The surface covered by this binder was mostly helical, with exposed aliphatic and aromatic side chains, polar and acidic residues among them, and an adjoining loop. It belonged to a TIGR03757 family integrating conjugative element protein from Pasteurellaceae.

Target sequence: MCFRYIVGLAGVFPALLWAEFQRPIPDTSITVYTTQAYPIQQTELANAIYLIDGVDNLENVLAQRLSSTPDIAERQIGTFFNSAEGMKYQKQLQDAYVGVIEAWQTGVMKVPAIVFDDRKSEPSVIYGETNVSKAIQLYKTSLRGKY

Starting minibinder, 73 residues: SIIKEIFKFAEEKLGIKMSEYFNIDELSDDDAPEVMEKTLNLFKKEKKKGKKPIYFLLILQPFLKIYIKILKK

In silico complex, binder last:
């Protein structure tokens, strides 16, 4: 078979093969937990990326809107959460906490963390690595059972 | 009990009917891990429904803030 003559449709074949080598392990979900202090490389290889410090930023925005007088602040909270801006804030806050809750239920103990979940056993966690491609290599090496 | 105080505050100030989910009068601080896990699951359920899950986050906030500090260290 002439490898070059399937180039019409197979003009994408070498690229598809290269993309297959770069894909995460099939049936394995890859989730990253980090902060802005630890930028992540090769993020396209992960299924999800959570910034744990996003909660602090959103809560600071709310705190800046409030009076130092407790009675006034209580009324401001009620008015804000019924406004269109308040509804947007609630969704942003809920979304920011999803990553924190998922980290808790997974048992993540520090960041940065890259979690590999094959849904068959306890998730594997790699700590301190910020490059998803390197984390995939480390994970694959651990699966080989090398001595 | 700190858990009782948080839940009574939620009912009195935030209008959240925590008695629908917990027997508030029987809660003790020894129940904290179970209360935390059940409240986390309620938040996830209410978020999927598109209702007001923010109230469960306000209850969870003291516990999750400690956890976030641990993660960042």
């Amino acid at each position: 078979m002439c490898f070059r003559y399937i180039v019409g449709l197979a003009g994408v074949f070498p690229a598809l093969l290269w993309a297959e080598f770069q894909r995460p392990i099939p049936d394995t979900s890859i989730t990253v937990y980090t902060t802005q202090a630890y930028p992540i490389q090769q993020t396209e290889l992960a299924n999800a990326i959570y910034l744990i410090d996003g909660v602090d930023n959103l809560e600071n925005v709310l705190a800046q809107r409030l009076s130092s007088t407790p009675d006034i602040a209580e009324r401001q909270i009620g008015t804000f959460f019924n406004s269109a801006e308040g509804m947007k804030y609630q969704k942003q806050l809920q979304d920011a906490y999803v990553g924190v809750i998922e980290a808790w239920q997974t048992g993540v103990m520090k960041v940065p963390a890259i979690v590999f979940d094959d849904r068959k056993s306890e998730p594997s966690v790699i700590y301190g690595e910020t490059n998803v491609s390197k984390a995939i290599q480390l994970y694959k090496t651990s699966l080989r059972g090398k001595y | 009990s700190i858990i009782k105080e948080i839940f009574k505050f939620a009912e009195e100030k935030l209008g959240i009917k925590m008695s629908e989910y917990f027997n508030i009068d029987e809660l003790s601080d020894d129940d904290a891990p179970e209360v935390m896990e059940k409240t986390l699951n309620l938040f996830k359920k209410e978020k999927k429904k598109g209702k007001k899950p923010i109230y469960f986050l306000l209850i969870l906030q003291p516990f999750l803030k400690i956890y976030i500090k641990i993660l960042k260290k």

Every structure and effect on binding here came from a structure prediction model, so each is a plausible guess and none a measurement. Each round mutated the template, the best binder so far, and only an improvement replaced it. Mutated residues are the binder's, and the partners they touched are the target's.

Round 1 combined Val35→Lys and Glu37→Ile in the binder's second helix. Val35 had no steady partner, while Glu37 hydrogen-bonded to Gln105. Predicted affinity fell, and the binder could not be placed reliably. Isoleucine's side chain cannot make that bond, although the lysine may also have mattered.

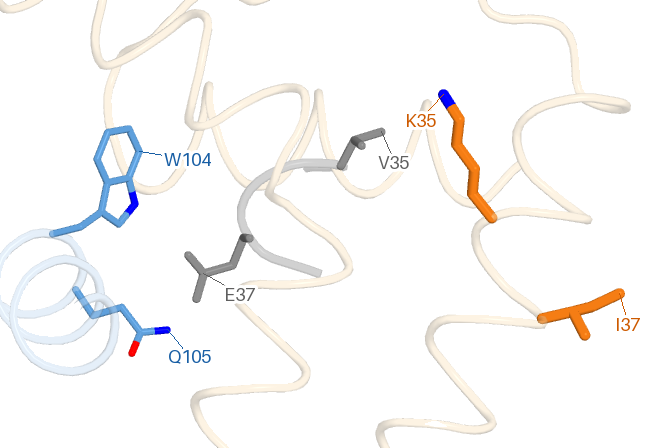
Val35→Lys and Glu37→Ile overlaid on the earlier pose near target Trp104 and Gln105, with old side chains gray, new ones orange and target residues blue. The close-ups each come from a single predicted structure, whose polar contacts are dashed; the text goes by what most predictions agree on, which may be fewer bonds.

Round 2 paired Glu37→Asn with Leu57→Lys, replacing the same hydrogen-bonding glutamate and a third-helix leucine that lay against Gln94 and Tyr97. Predicted affinity was essentially unchanged, and the template stayed. Asn37 kept the bond to Gln105, while Lys57 found no lasting partner, suggesting that the leucine's packing was dispensable here.

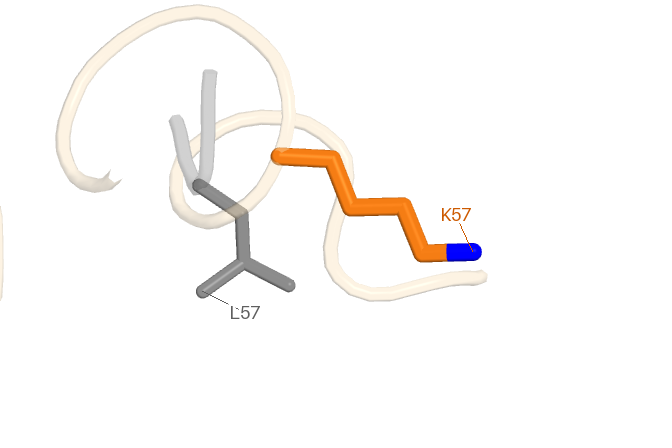
Leu57→Lys, with the old binder overlaid on the new pose and no target residue close enough to draw.

In round 3, Gln61→Arg and Lys65→Arg altered a glutamine hydrogen-bonded to Glu59 and a lysine salt-bridged to Asp56 and Glu59. Predicted affinity increased, making this the template. Arg65 kept both bridges, Arg61 formed one with Glu59, and binder Lys13 gained one with Glu74. Better charge pairing may have helped, but neither mutation was tested alone.

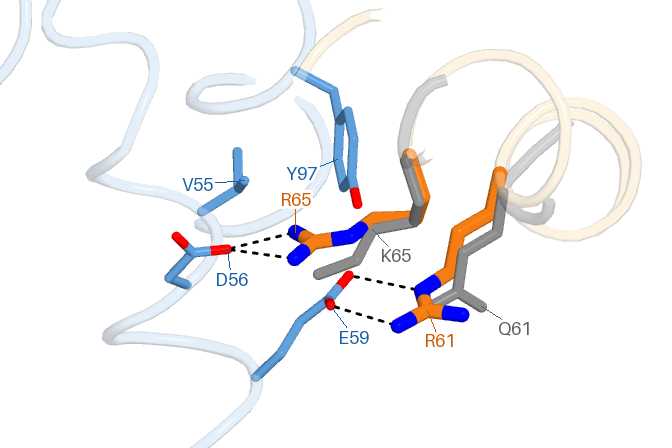
Gln61→Arg and Lys65→Arg beside target Val55, Asp56, Glu59 and Tyr97.

Round 4 made Arg65→Asn and Tyr67→Arg. Arg65 bridged the two acids, while Tyr67 rested on Val100, Ala103 and Trp104 and hydrogen-bonded to the backbone of Ala103, Trp104 and Val108. The calculation strongly disfavored the pair and gave no dependable pose. Removing salt bridges and putting charge in a largely nonpolar niche could both have been costly.

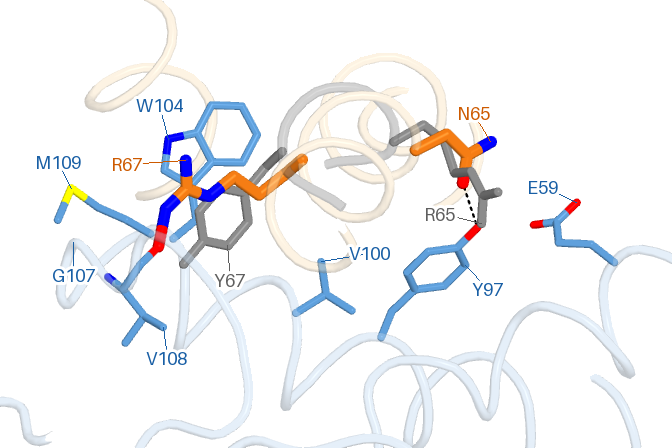
Arg65→Asn and Tyr67→Arg among target Glu59, Tyr97, Val100, Trp104 and Val108.

Round 5 tried Pro53→Tyr, at a proline touching Gln94, with Tyr67→Met in the niche beside target Trp104. The variant was less likely to bind, by the model. Tyr53 only grazed Gln90. Met67 still touched Val100 and Trp104 but lacked the tyrosine's hydrogen bonds to the backbone, a plausible source of the loss.

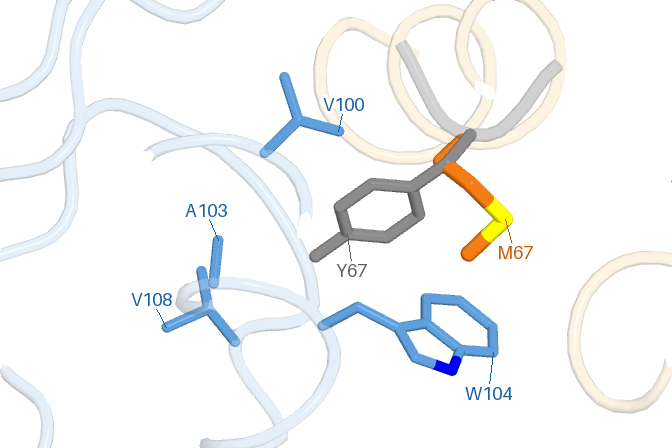
Tyr67→Met with target Val100, Ala103, Trp104 and Val108.

Round 6 changed the same tyrosine, Tyr67→Asn, along with Leu40→His, at a leucine covering Ile101, Trp104 and Gln105. Predicted affinity fell steeply, and the binder's placement became uncertain. Both replacements were more polar and probably suited this hydrophobic patch poorly.

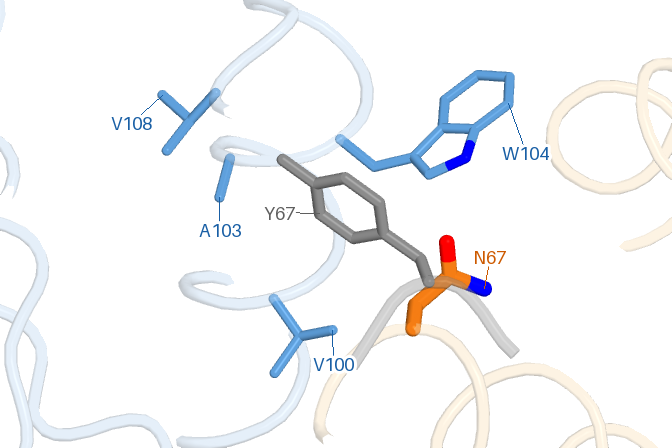
Tyr67→Asn with target Val100, Ala103, Trp104 and Val108.

Pro53→Met and Ile54→Arg, in round 7, replaced residues touching Gln94 and Gln90, respectively. They were expected to reduce affinity greatly. Neither new side chain held a contact, and binder Phe43 lost Gln94 and Ile101, so the disturbance seemed to spread to the neighboring helix.

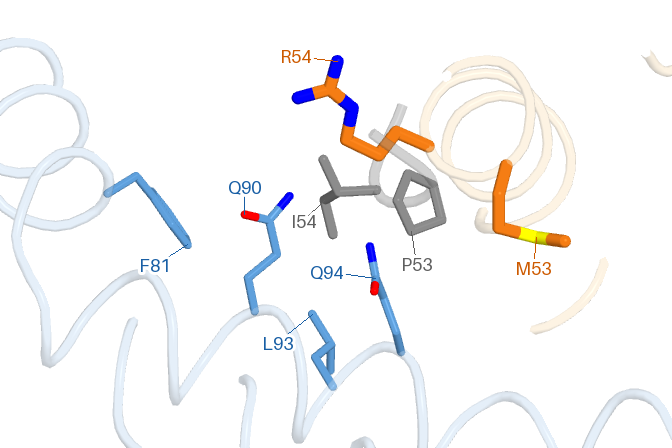
Pro53→Met and Ile54→Arg near target Phe81, Gln90, Leu93 and Gln94.

Round 8 joined Ala32→Val, at a position without steady target contact, to Arg61→Gln, reverting a residue salt-bridged to Glu59. Predicted affinity rose sharply, and both entered the template. Gln61 now lay against Tyr97 and hydrogen-bonded to it, while Val32 remained off the interface. In the binder's first helix, Glu12 reached Pro70, Lys13 bonded to the backbone of Ser67, and Leu14 met Ile77. Valine may have adjusted how the helices sat together, though its effect was not separated from the reversion.

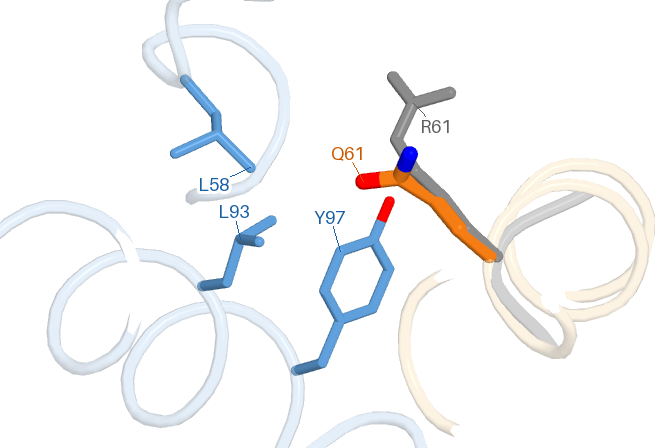
Arg61→Gln, with the old binder overlaid on the new pose, near target Leu58, Leu93 and Tyr97.

Round 9 introduced Arg65→Phe and Lys72→Phe. In this template Arg65 hydrogen-bonded to Tyr97, and Lys72 touched Ile52 and salt-bridged to Asp56. A large decrease in predicted affinity followed, with no trustworthy pose. Phenyl rings could supply neither polar interaction and were probably poor neighbors for the target's acids.

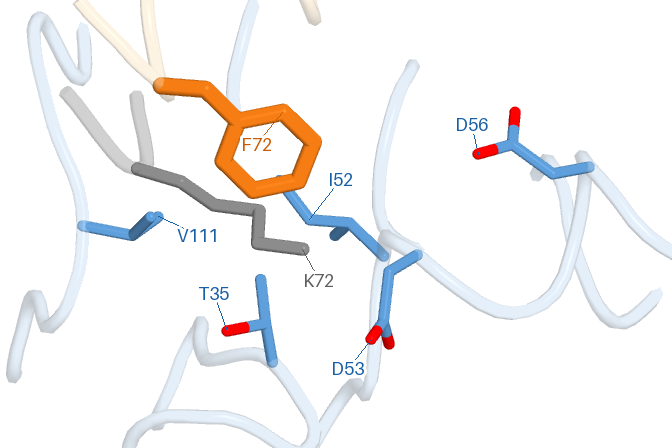
Lys72→Phe near target Thr35, Ile52, Asp53, Asp56 and Val111.

Round 10 tested Glu37→Tyr alone, where the glutamate now leaned on Trp104. By the model, binding became far less likely, and no pose was convincing. Since asparagine had been tolerated in an earlier pair, this site may prefer a modestly sized polar group to a bulky ring.

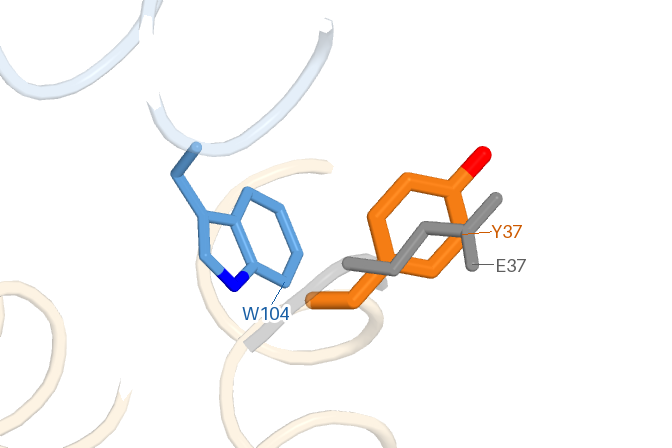
Glu37→Tyr overlaid on the earlier pose beside target Trp104.

In round 11, Glu37→Lys and Tyr67→Trp changed two residues that both touched Trp104. Predicted affinity fell heavily, leaving the binding geometry unresolved. Tryptophan is larger than tyrosine and lacks its hydroxyl, so it may have fitted the niche badly, but the charge reversal could also have contributed.

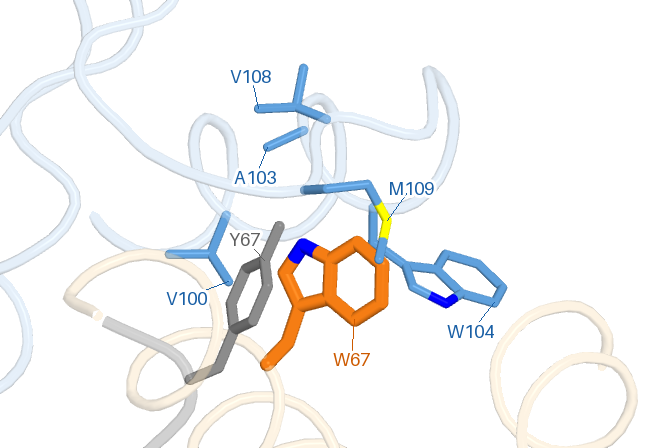
Tyr67→Trp with target Val100, Ala103, Trp104, Val108 and Met109.

Round 12 made only Leu14→Glu, at the first-helix contact with Ile77. It was strongly disfavored by the calculation, which could not settle on a pose. A carboxylate in nonpolar surroundings is costly to strip of water, and it may have upset either this contact or the binder's own packing.

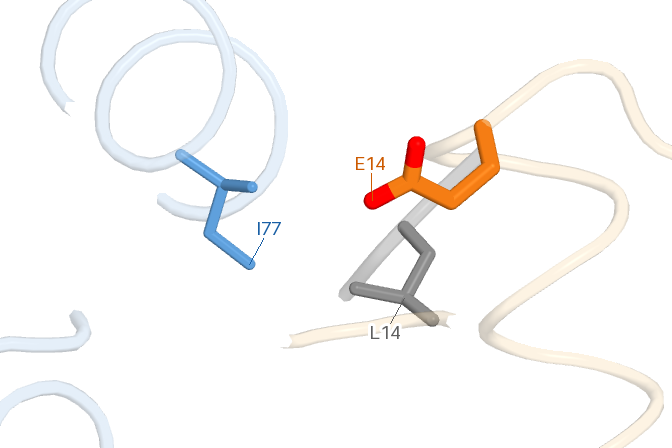
Leu14→Glu overlaid on the earlier pose beside target Ile77.

Round 13 tested Leu40→Ile, at the residue covering Ile101, Trp104 and Gln105. The mutation was expected to enhance affinity and joined the template. Ile40 kept the same partners, while binder Glu37 regained its hydrogen bond to Gln105 and binder Phe43 its contact with Gln94. Branching closer to the backbone perhaps seated the second helix better.

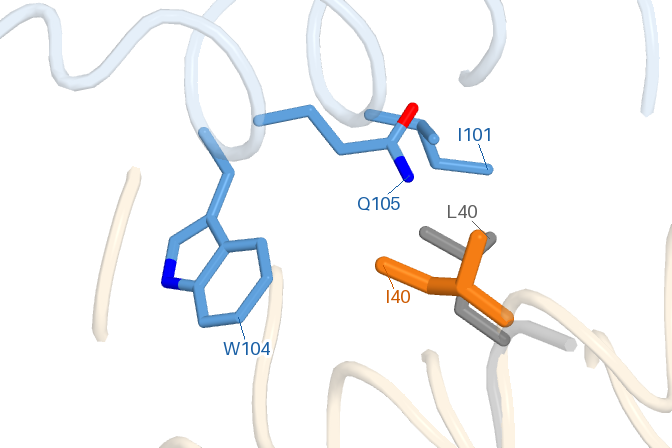
Leu40→Ile against target Ile101, Trp104 and Gln105.

Round 14 combined Ile54→Leu and Lys72→Ile. Ile54 sat against Phe81, Gln90 and Leu93, and Lys72 still engaged Ile52 and Asp56. Predicted affinity decreased. Leu54 retained only Gln90, and Ile72 touched Thr35 in place of the lysine's partners. Thinner packing, the missing salt bridge, or both could have been responsible.

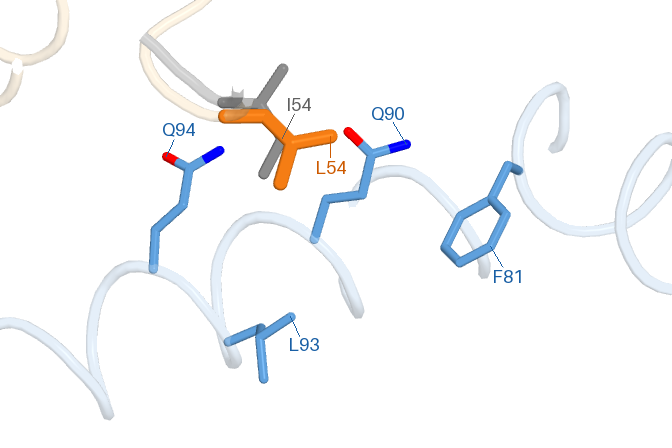
Ile54→Leu near target Phe81, Gln90, Leu93 and Gln94.

Round 15 brought Phe43→Arg, at a ring lying on Gln94 and Ile101, and Tyr67→Ile, at the tyrosine bonded to the target backbone. The model judged binding much less likely and offered no reliable placement. Arginine presumably covered target Ile101 poorly, and isoleucine had no hydroxyl to offer the backbone.

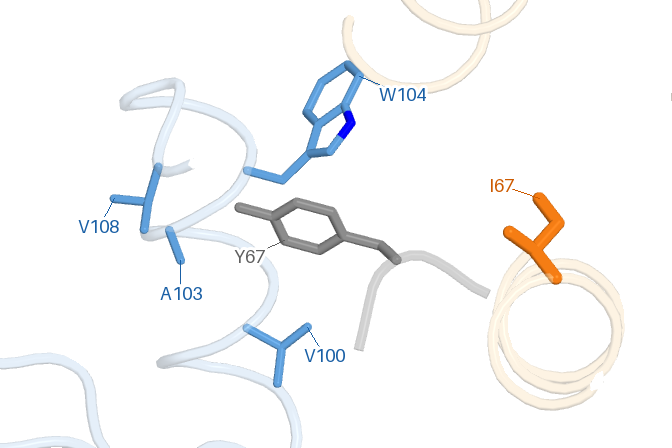
Tyr67→Ile overlaid on the earlier pose near target Val100, Ala103, Trp104 and Val108.

In round 16, Tyr67→Met returned to the niche with Leu64→Val, which shortened a residue spanning Tyr97, Val100 and Ile101. Predicted affinity decreased greatly. The binder shifted, Val64 no longer reached Ile101, and Met67 again made no backbone bonds. Weakening adjacent anchors together may have let the helix slip.

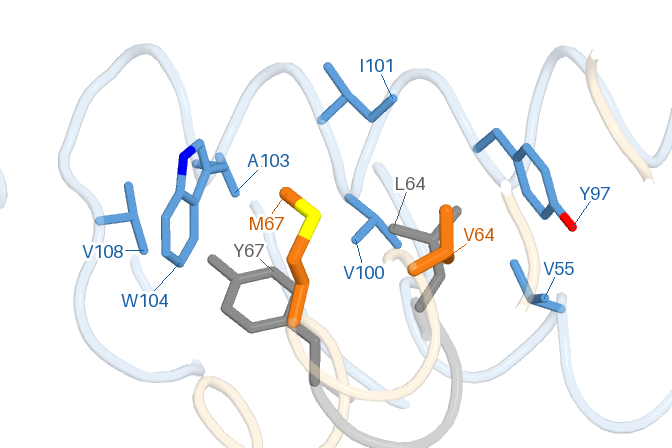
Leu64→Val and Tyr67→Met among target Tyr97, Val100, Ile101, Trp104 and Val108.

Round 17 tried Leu14→Phe and Leu71→Phe. Leu14 by then only brushed Glu74 and Ile77, whereas Leu71 nestled against Ile52 and the loop from Val108 to Val111, with a backbone-to-backbone hydrogen bond to Val111. The calculation disfavored the variant. Phe14 had no stable partner, and Phe71 kept the packing but lost the bond, possibly because its ring held the backbones apart.

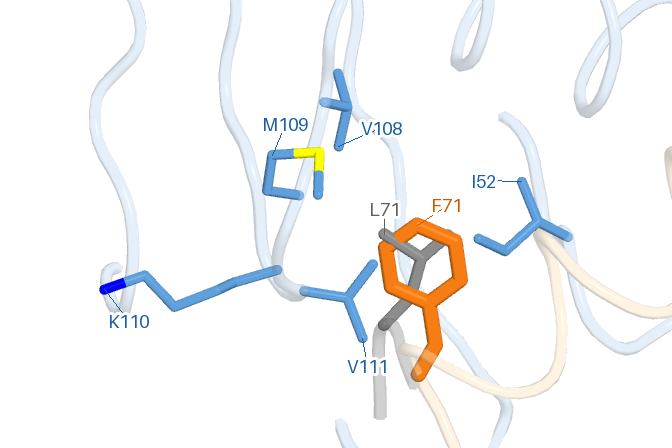
Leu71→Phe with target Ile52, Val108, Met109, Lys110 and Val111.

The best design was the template from round 13. It differed from the start by Ala32→Val, Leu40→Ile and Lys65→Arg, and had a confidently modelled interface and much higher predicted affinity.

Final sequence: SIIKEIFKFAEEKLGIKMSEYFNIDELSDDDVPEVMEKTINLFKKEKKKGKKPIYFLLILQPFLRIYIKILKK

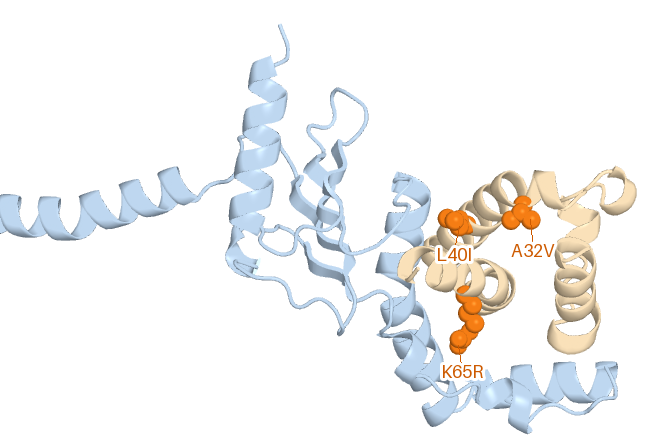
The whole final complex, with the target pale blue, the binder pale orange, and Ala32→Val, Leu40→Ile and Lys65→Arg as orange spheres.

The predictions favored a closely fitted hydrophobic cover over target Val100, Ile101 and Trp104, supplied by binder Ile40, Phe43, Leu64 and Tyr67. Isoleucine at position 40 was the only improvement shown in isolation. Tyrosine at 67 offered both a ring and a hydroxyl for the target backbone, and every variant lacking it was disfavored, though each carried a second mutation. Around this center, the favored binders kept aliphatic Leu14, Ile54 and Leu71, the last also bonding to the target's loop backbone.

At the polar margins, the predictions favored binder Glu37 beside target Gln105, Gln61 and Arg65 near target Tyr97, and Lys72 opposite target Asp56, with Val32 away from the interface. They argued most directly against an acid at binder position 14 and a bulky ring at 37. Paired mutations also cautioned against putting charged or shorter side chains in the hydrophobic center, and against making binder positions 65 and 72 nonpolar.